# Working through a nanobody's interface with a PepSY-like protein

The surface this binder covers is made of beta strands and neighbouring loops, where charged side chains surround small, uncharged ones. It belongs to a putative beta-lactamase-inhibitor-like, PepSY-like domain-containing protein from Rikenellaceae. All structures and binding outcomes here are computed, and none has been measured.

Target sequence: MVFATEGVKRNAMKKLFIFSLLLLSLSALANDGRPIGQEQLPATARQFIEKYYPNTVVTLARVEGMSIMHREYEVVLSDATRIEFRGNGEWQQVDSREPLPQGIVPREIASYVAERFPRERIVGIERDRYHYEVALESGAELQFDSRFRLTDIDD

Starting nanobody: QVQLQESGGGLVQAGGSLRLSCAASGTTFRIVLMGWYRQAPGKEREFVATISSDGIKGYADSVKGRFTISRDNAKNTVYLQMNSLKPEDTAVYYCAVLPDTRSLGRGFRDYWGQGTQVTVSS

Modelled complex:
Amino acid sequence: MVFATEGVKRNAMKKLFIFSLLLLSLSALANDGRPIGQEQLPATARQFIEKYYPNTVVTLARVEGMSIMHREYEVVLSDATRIEFRGNGEWQQVDSREPLPQGIVPREIASYVAERFPRERIVGIERDRYHYEVALESGAELQFDSRFRLTDIDD
Amino acid sequence: QVQLQESGGGLVQAGGSLRLSCAASGTTFRIVLMGWYRQAPGKEREFVATISSDGIKGYADSVKGRFTISRDNAKNTVYLQMNSLKPEDTAVYYCAVLPDTRSLGRGFRDYWGQGTQVTVSS
């Protein structure tokens, strides 16, 4: 019964996909997190900020997650940079109004963008176990796999 | 459609004071950060001051002790009190806001005002 669903089940999968996105969107909108002081951030996260954003101050820090295993941190810096950290303090997402400091984006991805989009700079990056996504100044978004090969462009 | 309206710029002698204001209207989202940036001719835009919705403030080193940022959350308005002005403060000052949403960060167009000129004569 591999193909019993080609037209109709694609619509059902789109509805399920949209439903999942709506649930994630509602969760993100409703999940403000709990305010914390910057000294309550993991040491790894504080070191990241000191290394890459030494001329900023933390204007907002929040912690989310009921358990240690699902804990996440959100930080907003005075230059409007937004950073999401995992519970262990490793960055998961960095978004900024300015080009990201050298060293945050993997070299292979930075090189690809410089060659393919020479007039653009990277202003955002998100990663997980399997993917990277970068945002360019124009609003274009590029997706790479864990081996830094381009898998999608959403411009 | 979000609109940012700056006011309060002008010409002032060194040592003088100006107060900038910027009202954000037409928003359908909560604003987490409001702030001021400036750009002098031939230079890159630089951070001046920001204030979060909870009142946490950040200042560039060059303006600490001279400038004070404040915010009226009910009016979505941010103010910059500039005291002890120096000729090097001469620039176009831009208001900017950051919405409280993660999805706008990627592909997000920054919300900036048109700018207001501040000129400090010696």
């Amino acid at each position: 019964m591999v193909f019993a669903t080609e037209g109709v089940k694609r619509n059902a999968m789109k509805k399920l996909f949209i439903f999942s996105l709506l649930l994630l969107s509602l969760s993100a909108l409703a999940n403000d997190g709990r305010p914390i002081g910057q000294e309550q951030l993991p040491a790894t996260a504080r070191q990241f900020i000191e290394k890459y954003y030494p001329n900023t101050v933390v204007t907002l820090a929040r912690v989310e997650g009921m358990s240690i295993m699902h804990r996440e941190y959100e930080v907003v810096l005075s230059d409007a940079t937004r950073i999401e950290f995992r519970g262990n303090g490793e960055w998961q997402q960095v978004d900024s109004r300015e080009p990201l400091p050298q060293g945050i984006v993997p070299r292979e991805i930075a090189s690809y963008v410089a060659e393919r989009f020479p007039r653009e700079r990277i202003v955002g990056i998100e990663r997980d176990r399997y993917h990277y996504e970068v945002a360019l100044e124009s609003g274009a978004e590029l997706q790479f796999d864990s081996r830094f090969r381009l898998t999608d462009i959403d411009d | 459609q979000v609109q940012l309206q700056e006011s309060g710029g002008g010409l002032v002698q060194a040592g003088g004071s100006l107060r900038l204001s910027c009202a954000a209207s037409g928003t359908t989202f909560r604003i987490v950060l409001m702030g001021w940036y400036r750009q002098a001719p031939g230079k890159e835009r630089e951070f001046v001051a920001t204030i979060s919705s909870d009142g946490i403030k950040g200042y560039a080193d060059s303006v600490k002790g001279r400038f004070t940022i404040s915010r009226d959350n009910a009016k979505n308005t941010v103010y910059l009190q500039m005291n002890s002005l120096k000729p090097e403060d001469t620039a176009v000052y831009y208001c900017a806001v950051l919405p409280d949403t993660r999805s706008l960060g990627r592909g997000f167009r920054d919300y900036w005002g048109q700018g207001t000129q501040v000129t400090v004569s010696s």

Numbering is sequential along each chain, and residues belong to the binder unless marked as the target's. Each variant is built on and compared with the baseline, the best design so far.

## 1. R30K+V97A+G105D+D110E

R30 and D110 form salt bridges with target D32 and R97, respectively. V97 grazes target R97, and G105 has no lasting contact. How does R30K+V97A+G105D+D110E rate as a modification?

Result: Very harmful to binding, most likely. The variant cannot be placed reliably. Both salt-bridging residues keep their charge but change shape, which may matter, though no substitution can be singled out.

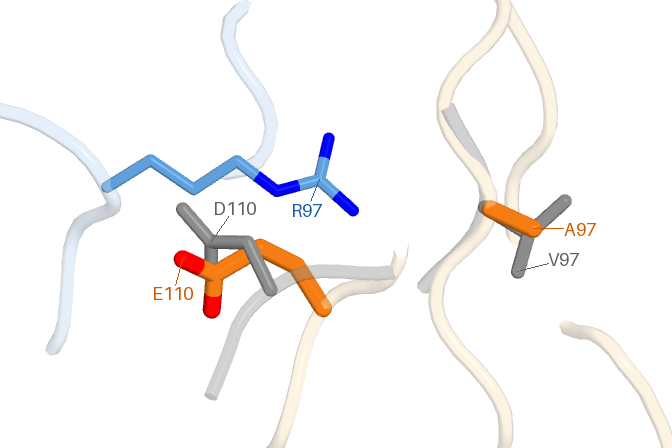
D110E and V97A near target R97, overlaid on the earlier pose, with old side chains gray, new ones orange and target residues blue. Throughout, dashed lines are the polar contacts of just the one model drawn; the text follows the consensus of the predictions, so the two can differ.

## 2. A96V

A96, at the base of CDR3, only brushes target R97. With A96V swapped in, does the binder hold on any differently?

Result: Yes, it is predicted to lose much of its hold. No dependable binding arrangement emerges. Branched valine may crowd a spot suited to alanine.

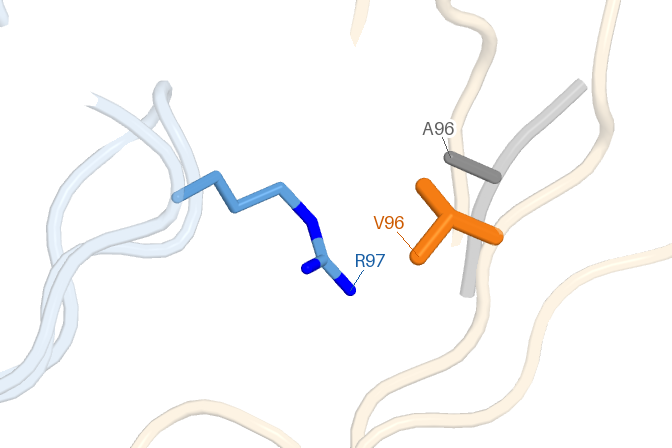
A96V beside target R97.

## 3. S52T+R106S

In CDR2, S52 rests against target T59. In CDR3, R106 pairs with target E126 and lies against target A135. Does S52T+R106S damage the interface?

Result: Yes, predicted binding suffers badly, and the placement becomes uncertain. Serine lacks arginine's charge and reach, while threonine adds bulk at a close contact; either could be responsible.

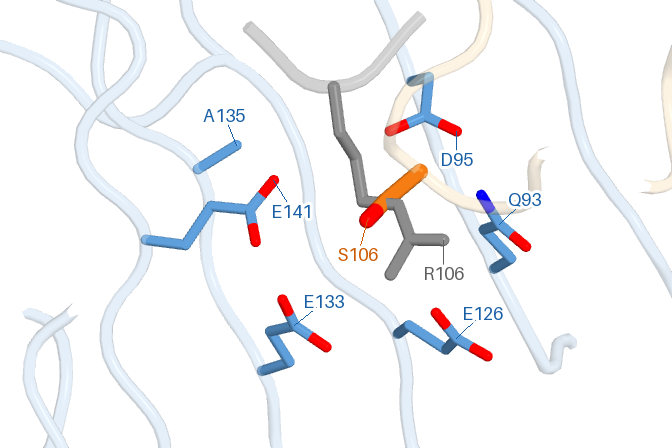
R106S with target residues including E126 and A135.

## 4. L33M+S52N+R102N+G107F

L33 in CDR1 sits against target T59 and A80, and S52 also meets that threonine. R102 bridges to target E64 and E84, while G107 has no regular partner. How would L33M+S52N+R102N+G107F change engagement?

Result: It weakens predicted engagement, leaving no trustworthy pose. Removing a positive charge between glutamates is a plausible cost, as is altered packing at target T59.

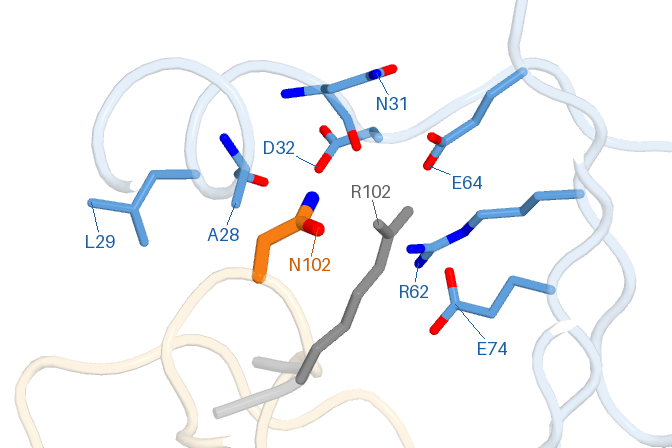
R102N overlaid on the earlier pose, near target D32, R62, E64 and E74.

## 5. D110E

D110 lies against target R97 and pairs with its charge. What would you anticipate from D110E alone?

Result: A steep predicted decline, with no settled pose. The charge is unchanged, so the extra methylene may misplace the carboxylate or disturb the base of CDR3. This could suffice to explain variant 1.

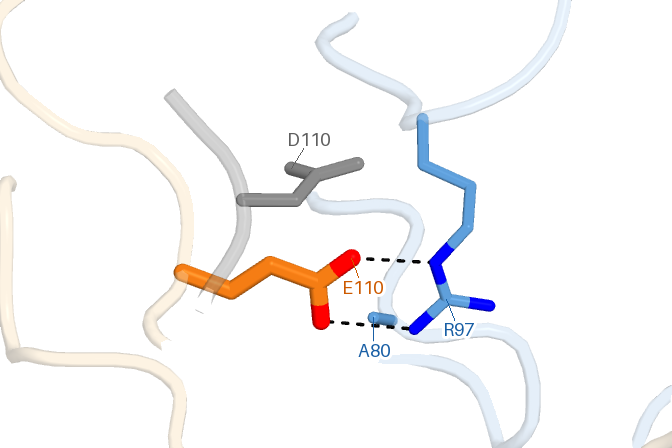
D110E near target A80 and R97.

## 6. I56T+L98Q+D100S+T101L

I56 touches target T59, and L98 touches target A80. D100 pairs with target R62 but sits near the like-charged target E74. T101 has a backbone hydrogen bond with target R82. Does I56T+L98Q+D100S+T101L give the target a stronger partner?

Result: No, a far weaker one is predicted, and its position is unclear. Making nonpolar contacts polar while removing a salt bridge could cost more than any repulsion it relieves.

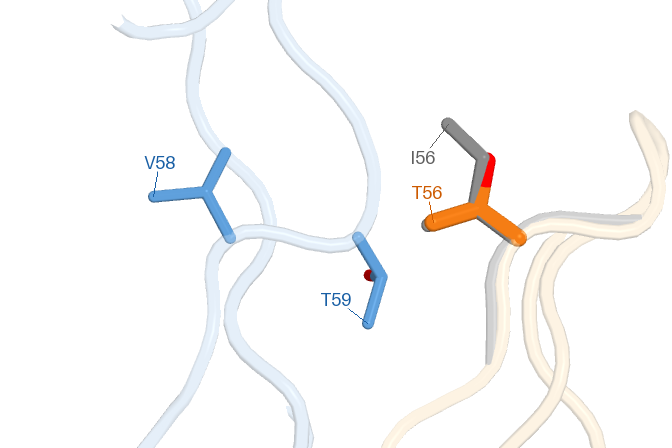
I56T overlaid on the earlier pose, beside target V58 and T59.

## 7. G107H+R109L

Neither G107 nor R109, both in CDR3, touches the target consistently. How would you rate G107H+R109L?

Result: Beneficial to binding, most likely, and this becomes the baseline. The binder repositions, bringing L109 against target S96 and R97, while H107 finds no regular partner. Framework E44 gains a salt bridge with target R121, and D100 leaves target E74, although D110 loses target R97. Leucine plausibly suits an arginine neighbour better than another positive charge does, but the substitutions are not tested separately.

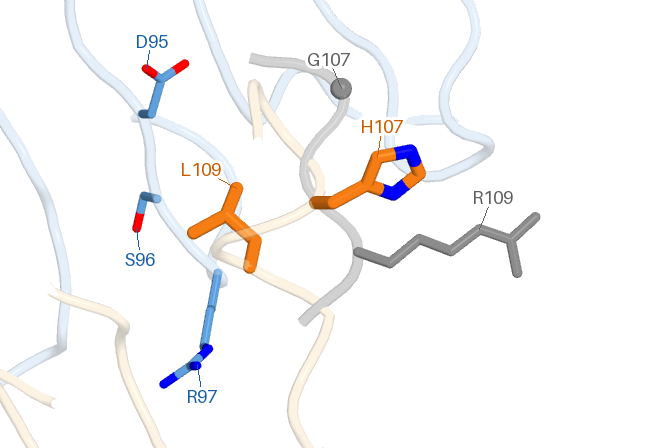
R109L and G107H near target D95, S96 and R97, with the old binder overlaid on the new pose.

## 8. S103G

S103 in CDR3 makes no lasting contact. Does S103G change the binder's hold?

Result: Yes, the modelled hold weakens. G103 also stays clear of the target, and F108 loses its packing against target R82. Glycine's flexibility may loosen this version of the loop.

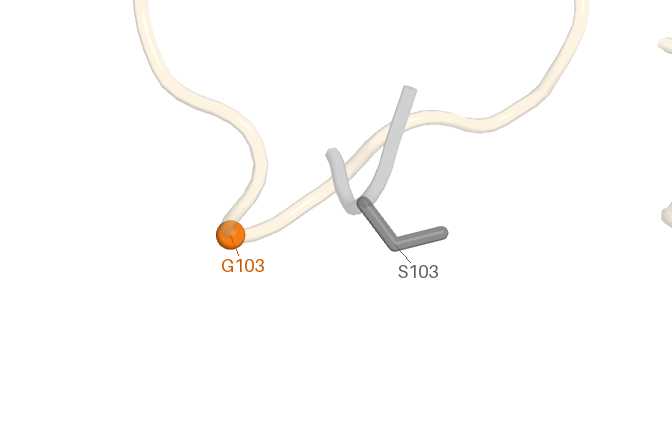
S103G, with the old binder overlaid on the new pose and no target residue close enough to draw.

## 9. S103G+L104R

Like S103, L104 has no regular partner. Does S103G+L104R harm the interface?

Result: Yes, binding likely suffers. R104 pairs with target E126, G103 skims target R82 and Q93, and F108 trades target R82 for target S96 and R97. Framework Y37 loses its hydrogen bond to the backbone of target D79, and E44 loses target R121. The new salt bridge apparently cannot offset these losses.

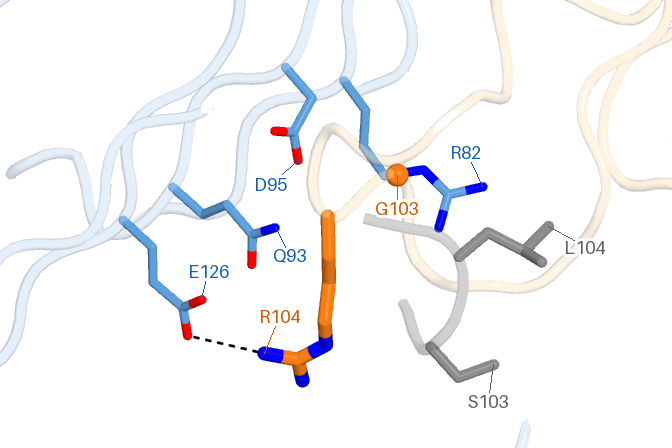
L104R and S103G near target R82, Q93, D95 and E126, with the old binder overlaid on the new pose.

## 10. F29S

F29 in CDR1 does not consistently reach the target. How would F29S affect engagement?

Result: It greatly weakens predicted engagement, and no reliable pose remains. Target contacts do not explain this; the aromatic ring may support CDR1 from within.

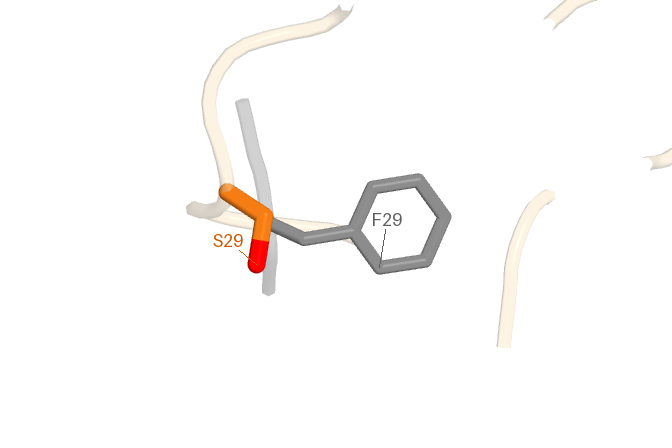
F29S overlaid on the earlier pose, with no target residue close enough to draw.

## 11. M34R+K57I+P99L+L104R

M34 and L104 lack steady partners, K57 grazes target V57, and P99 has a backbone hydrogen bond with target R82. What would you expect from M34R+K57I+P99L+L104R?

Result: A predicted improvement, and all four substitutions enter the baseline. I57 still only grazes target V57, and the other three make no lasting contact. The binder resettles: L98 moves from target A80 to target R82, and R102 pairs with target D32. Meanwhile L33 loses target V76, R106 loses target A135, and R30 approaches the like-charged target R62. The benefit seems indirect, perhaps through loop shape, and cannot be assigned to one substitution.

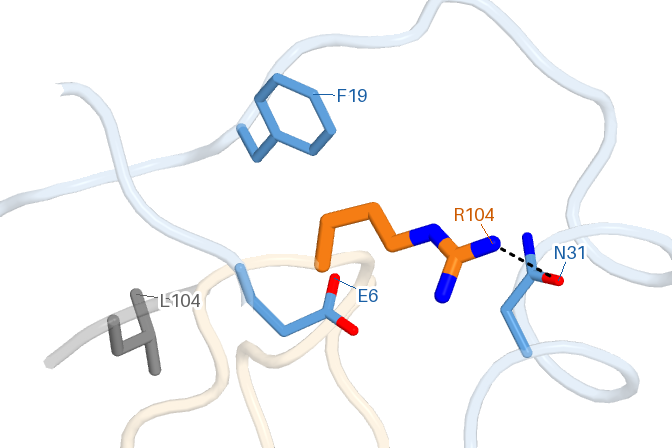
L104R with target E6, F19 and N31, the old binder overlaid on the new pose.

## 12. V97N+D100L+R104F+F108I

V97 has a backbone hydrogen bond with target R97, D100 pairs with target R62, and R104 has no steady partner. F108 lies against target E74, V76 and R82. Is V97N+D100L+R104F+F108I a stronger partner than the baseline?

Result: No, a much weaker one by prediction, with no dependable placement. Leucine cannot keep the salt bridge, and isoleucine lacks phenylalanine's broad face, so several losses may combine.

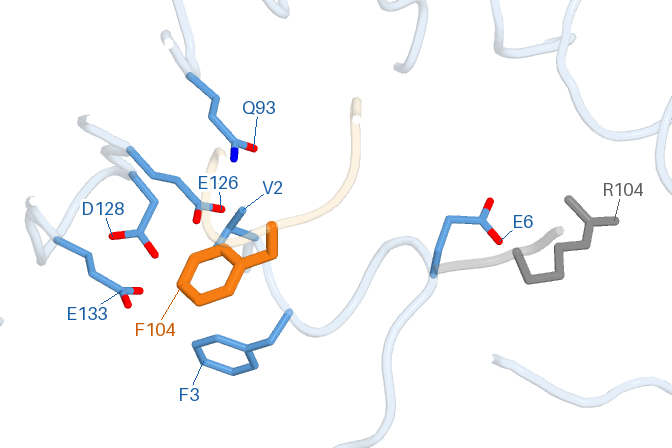
R104F overlaid on the earlier pose, with target residues including Q93, E126 and D128.

## 13. S52V+G58I+L98R+G105N

S52 meets target T59, and L98 rests on target R82. G58 and G105 just brush target S78 and F19, respectively. How does S52V+G58I+L98R+G105N rate?

Result: Strongly harmful to binding, most likely. The pose is unresolved. Arginine at 98 could be repelled by target R82, and replacing the glycines may strain the backbone.

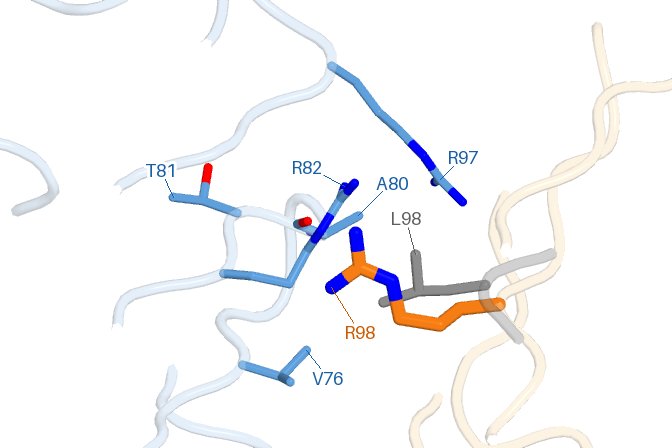
L98R overlaid on the earlier pose, near target V76, A80, R82 and R97.

## 14. S52A+G105R

S52 still lies against target T59, and G105 lightly touches target F19. Does S52A+G105R alter the hold?

Result: Yes, the predicted hold drops sharply, and the binder cannot be positioned reliably. Alanine is small, so crowding at 52 cannot be the general explanation. The lost hydroxyl or the bulky arginine may be responsible.

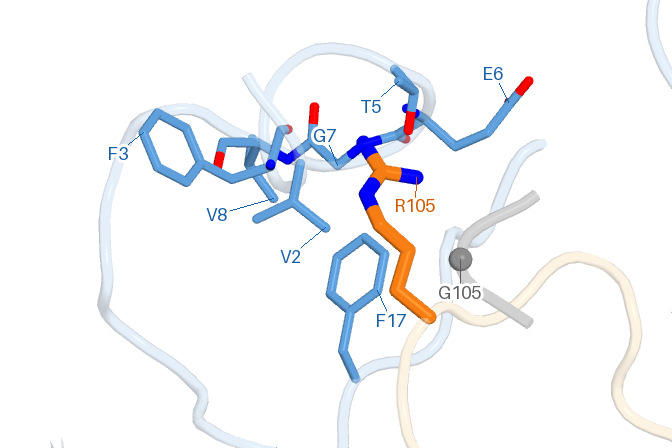
G105R overlaid on the earlier pose, with target residues including F3, E6 and F17.

## 15. V97D

V97 is linked to target R97 by a backbone hydrogen bond. Does V97D damage the interface?

Result: Yes, predicted binding suffers severely. The binder moves, and D97 makes no lasting contact, despite carrying the opposite charge to target R97. Valine may brace the base of CDR3, consistent with the declines of the alanine and asparagine variants.

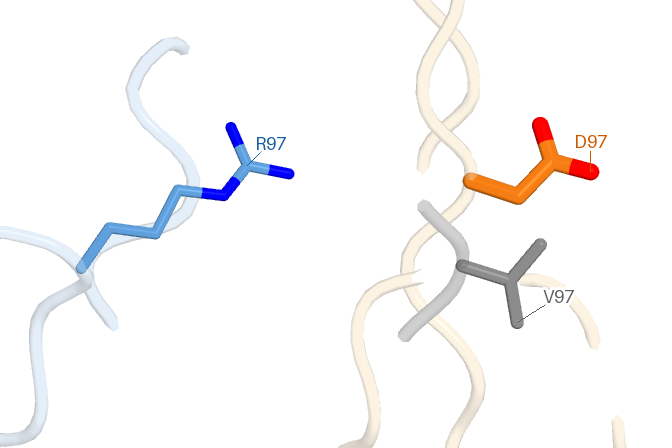
V97D near target R97.

## 16. S103G

S103 still has no regular partner, but the baseline now carries M34R+K57I+P99L+L104R. How would S103G change engagement here?

Result: It strengthens predicted engagement and is kept. The binder adjusts its position, though G103 makes no steady contact. The same substitution hurts in variants 8 and 9, so glycine's freedom probably helps only in the altered surroundings, perhaps because proline is gone from 99.

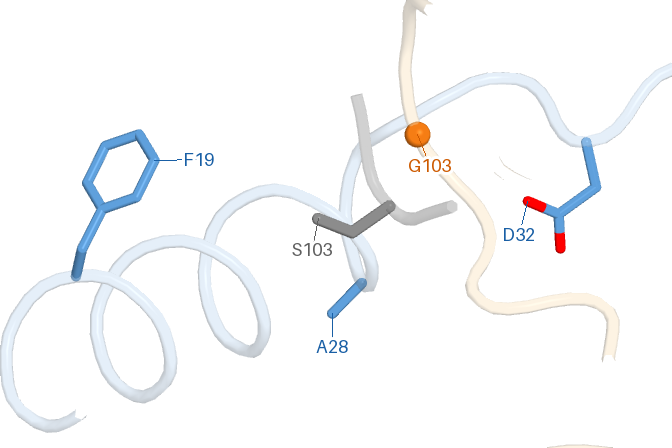
S103G with target F19, A28 and D32.

## What the target wants from a binder

The best design is variant 16, which carries M34R+K57I+P99L+S103G+L104R+G107H+R109L. Its predicted binding is far better than the starting design's, and its interface is modelled with confidence.

Final sequence: QVQLQESGGGLVQAGGSLRLSCAASGTTFRIVLRGWYRQAPGKEREFVATISSDGIIGYADSVKGRFTISRDNAKNTVYLQMNSLKPEDTAVYYCAVLLDTRGRGRHFLDYWGQGTQVTVSS

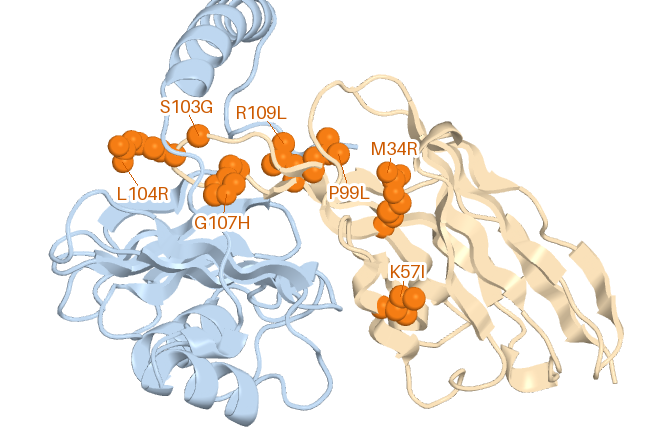
The final complex, with the target pale blue, the binder pale orange and side chains that differ from the start as orange spheres.

The predictions favor nonpolar or small side chains over the target's uncharged patch. L33 covers target T59 and A80, S52 and I56 flank target T59, and V32 meets target L60. Nearby, T50 and Y37 hydrogen-bond to the backbone of target S78 and D79, and F47 rests against the latter.

They also favor pairing the target's arginines with acids and packing against their long side chains. D100 pairs with target R62, E44 with target R121, and D110 with target R82 and R97. L98 and F108 lie against target R82, while Y37 and W112 lie against target R97. The target's acids take polar partners: R106 pairs with target D95, and H107 hydrogen-bonds to target E74.

The clearest things to avoid, each tested alone, are serine at 29, valine at 96, aspartate at 97 and glutamate at 110. Every variant replacing S52, D100 or G105 is also predicted to bind worse, though always alongside other substitutions. Finally, the predictions favor glycine at 103 only in the later background, so a loop residue should be judged together with its neighbours, even when it does not touch the target.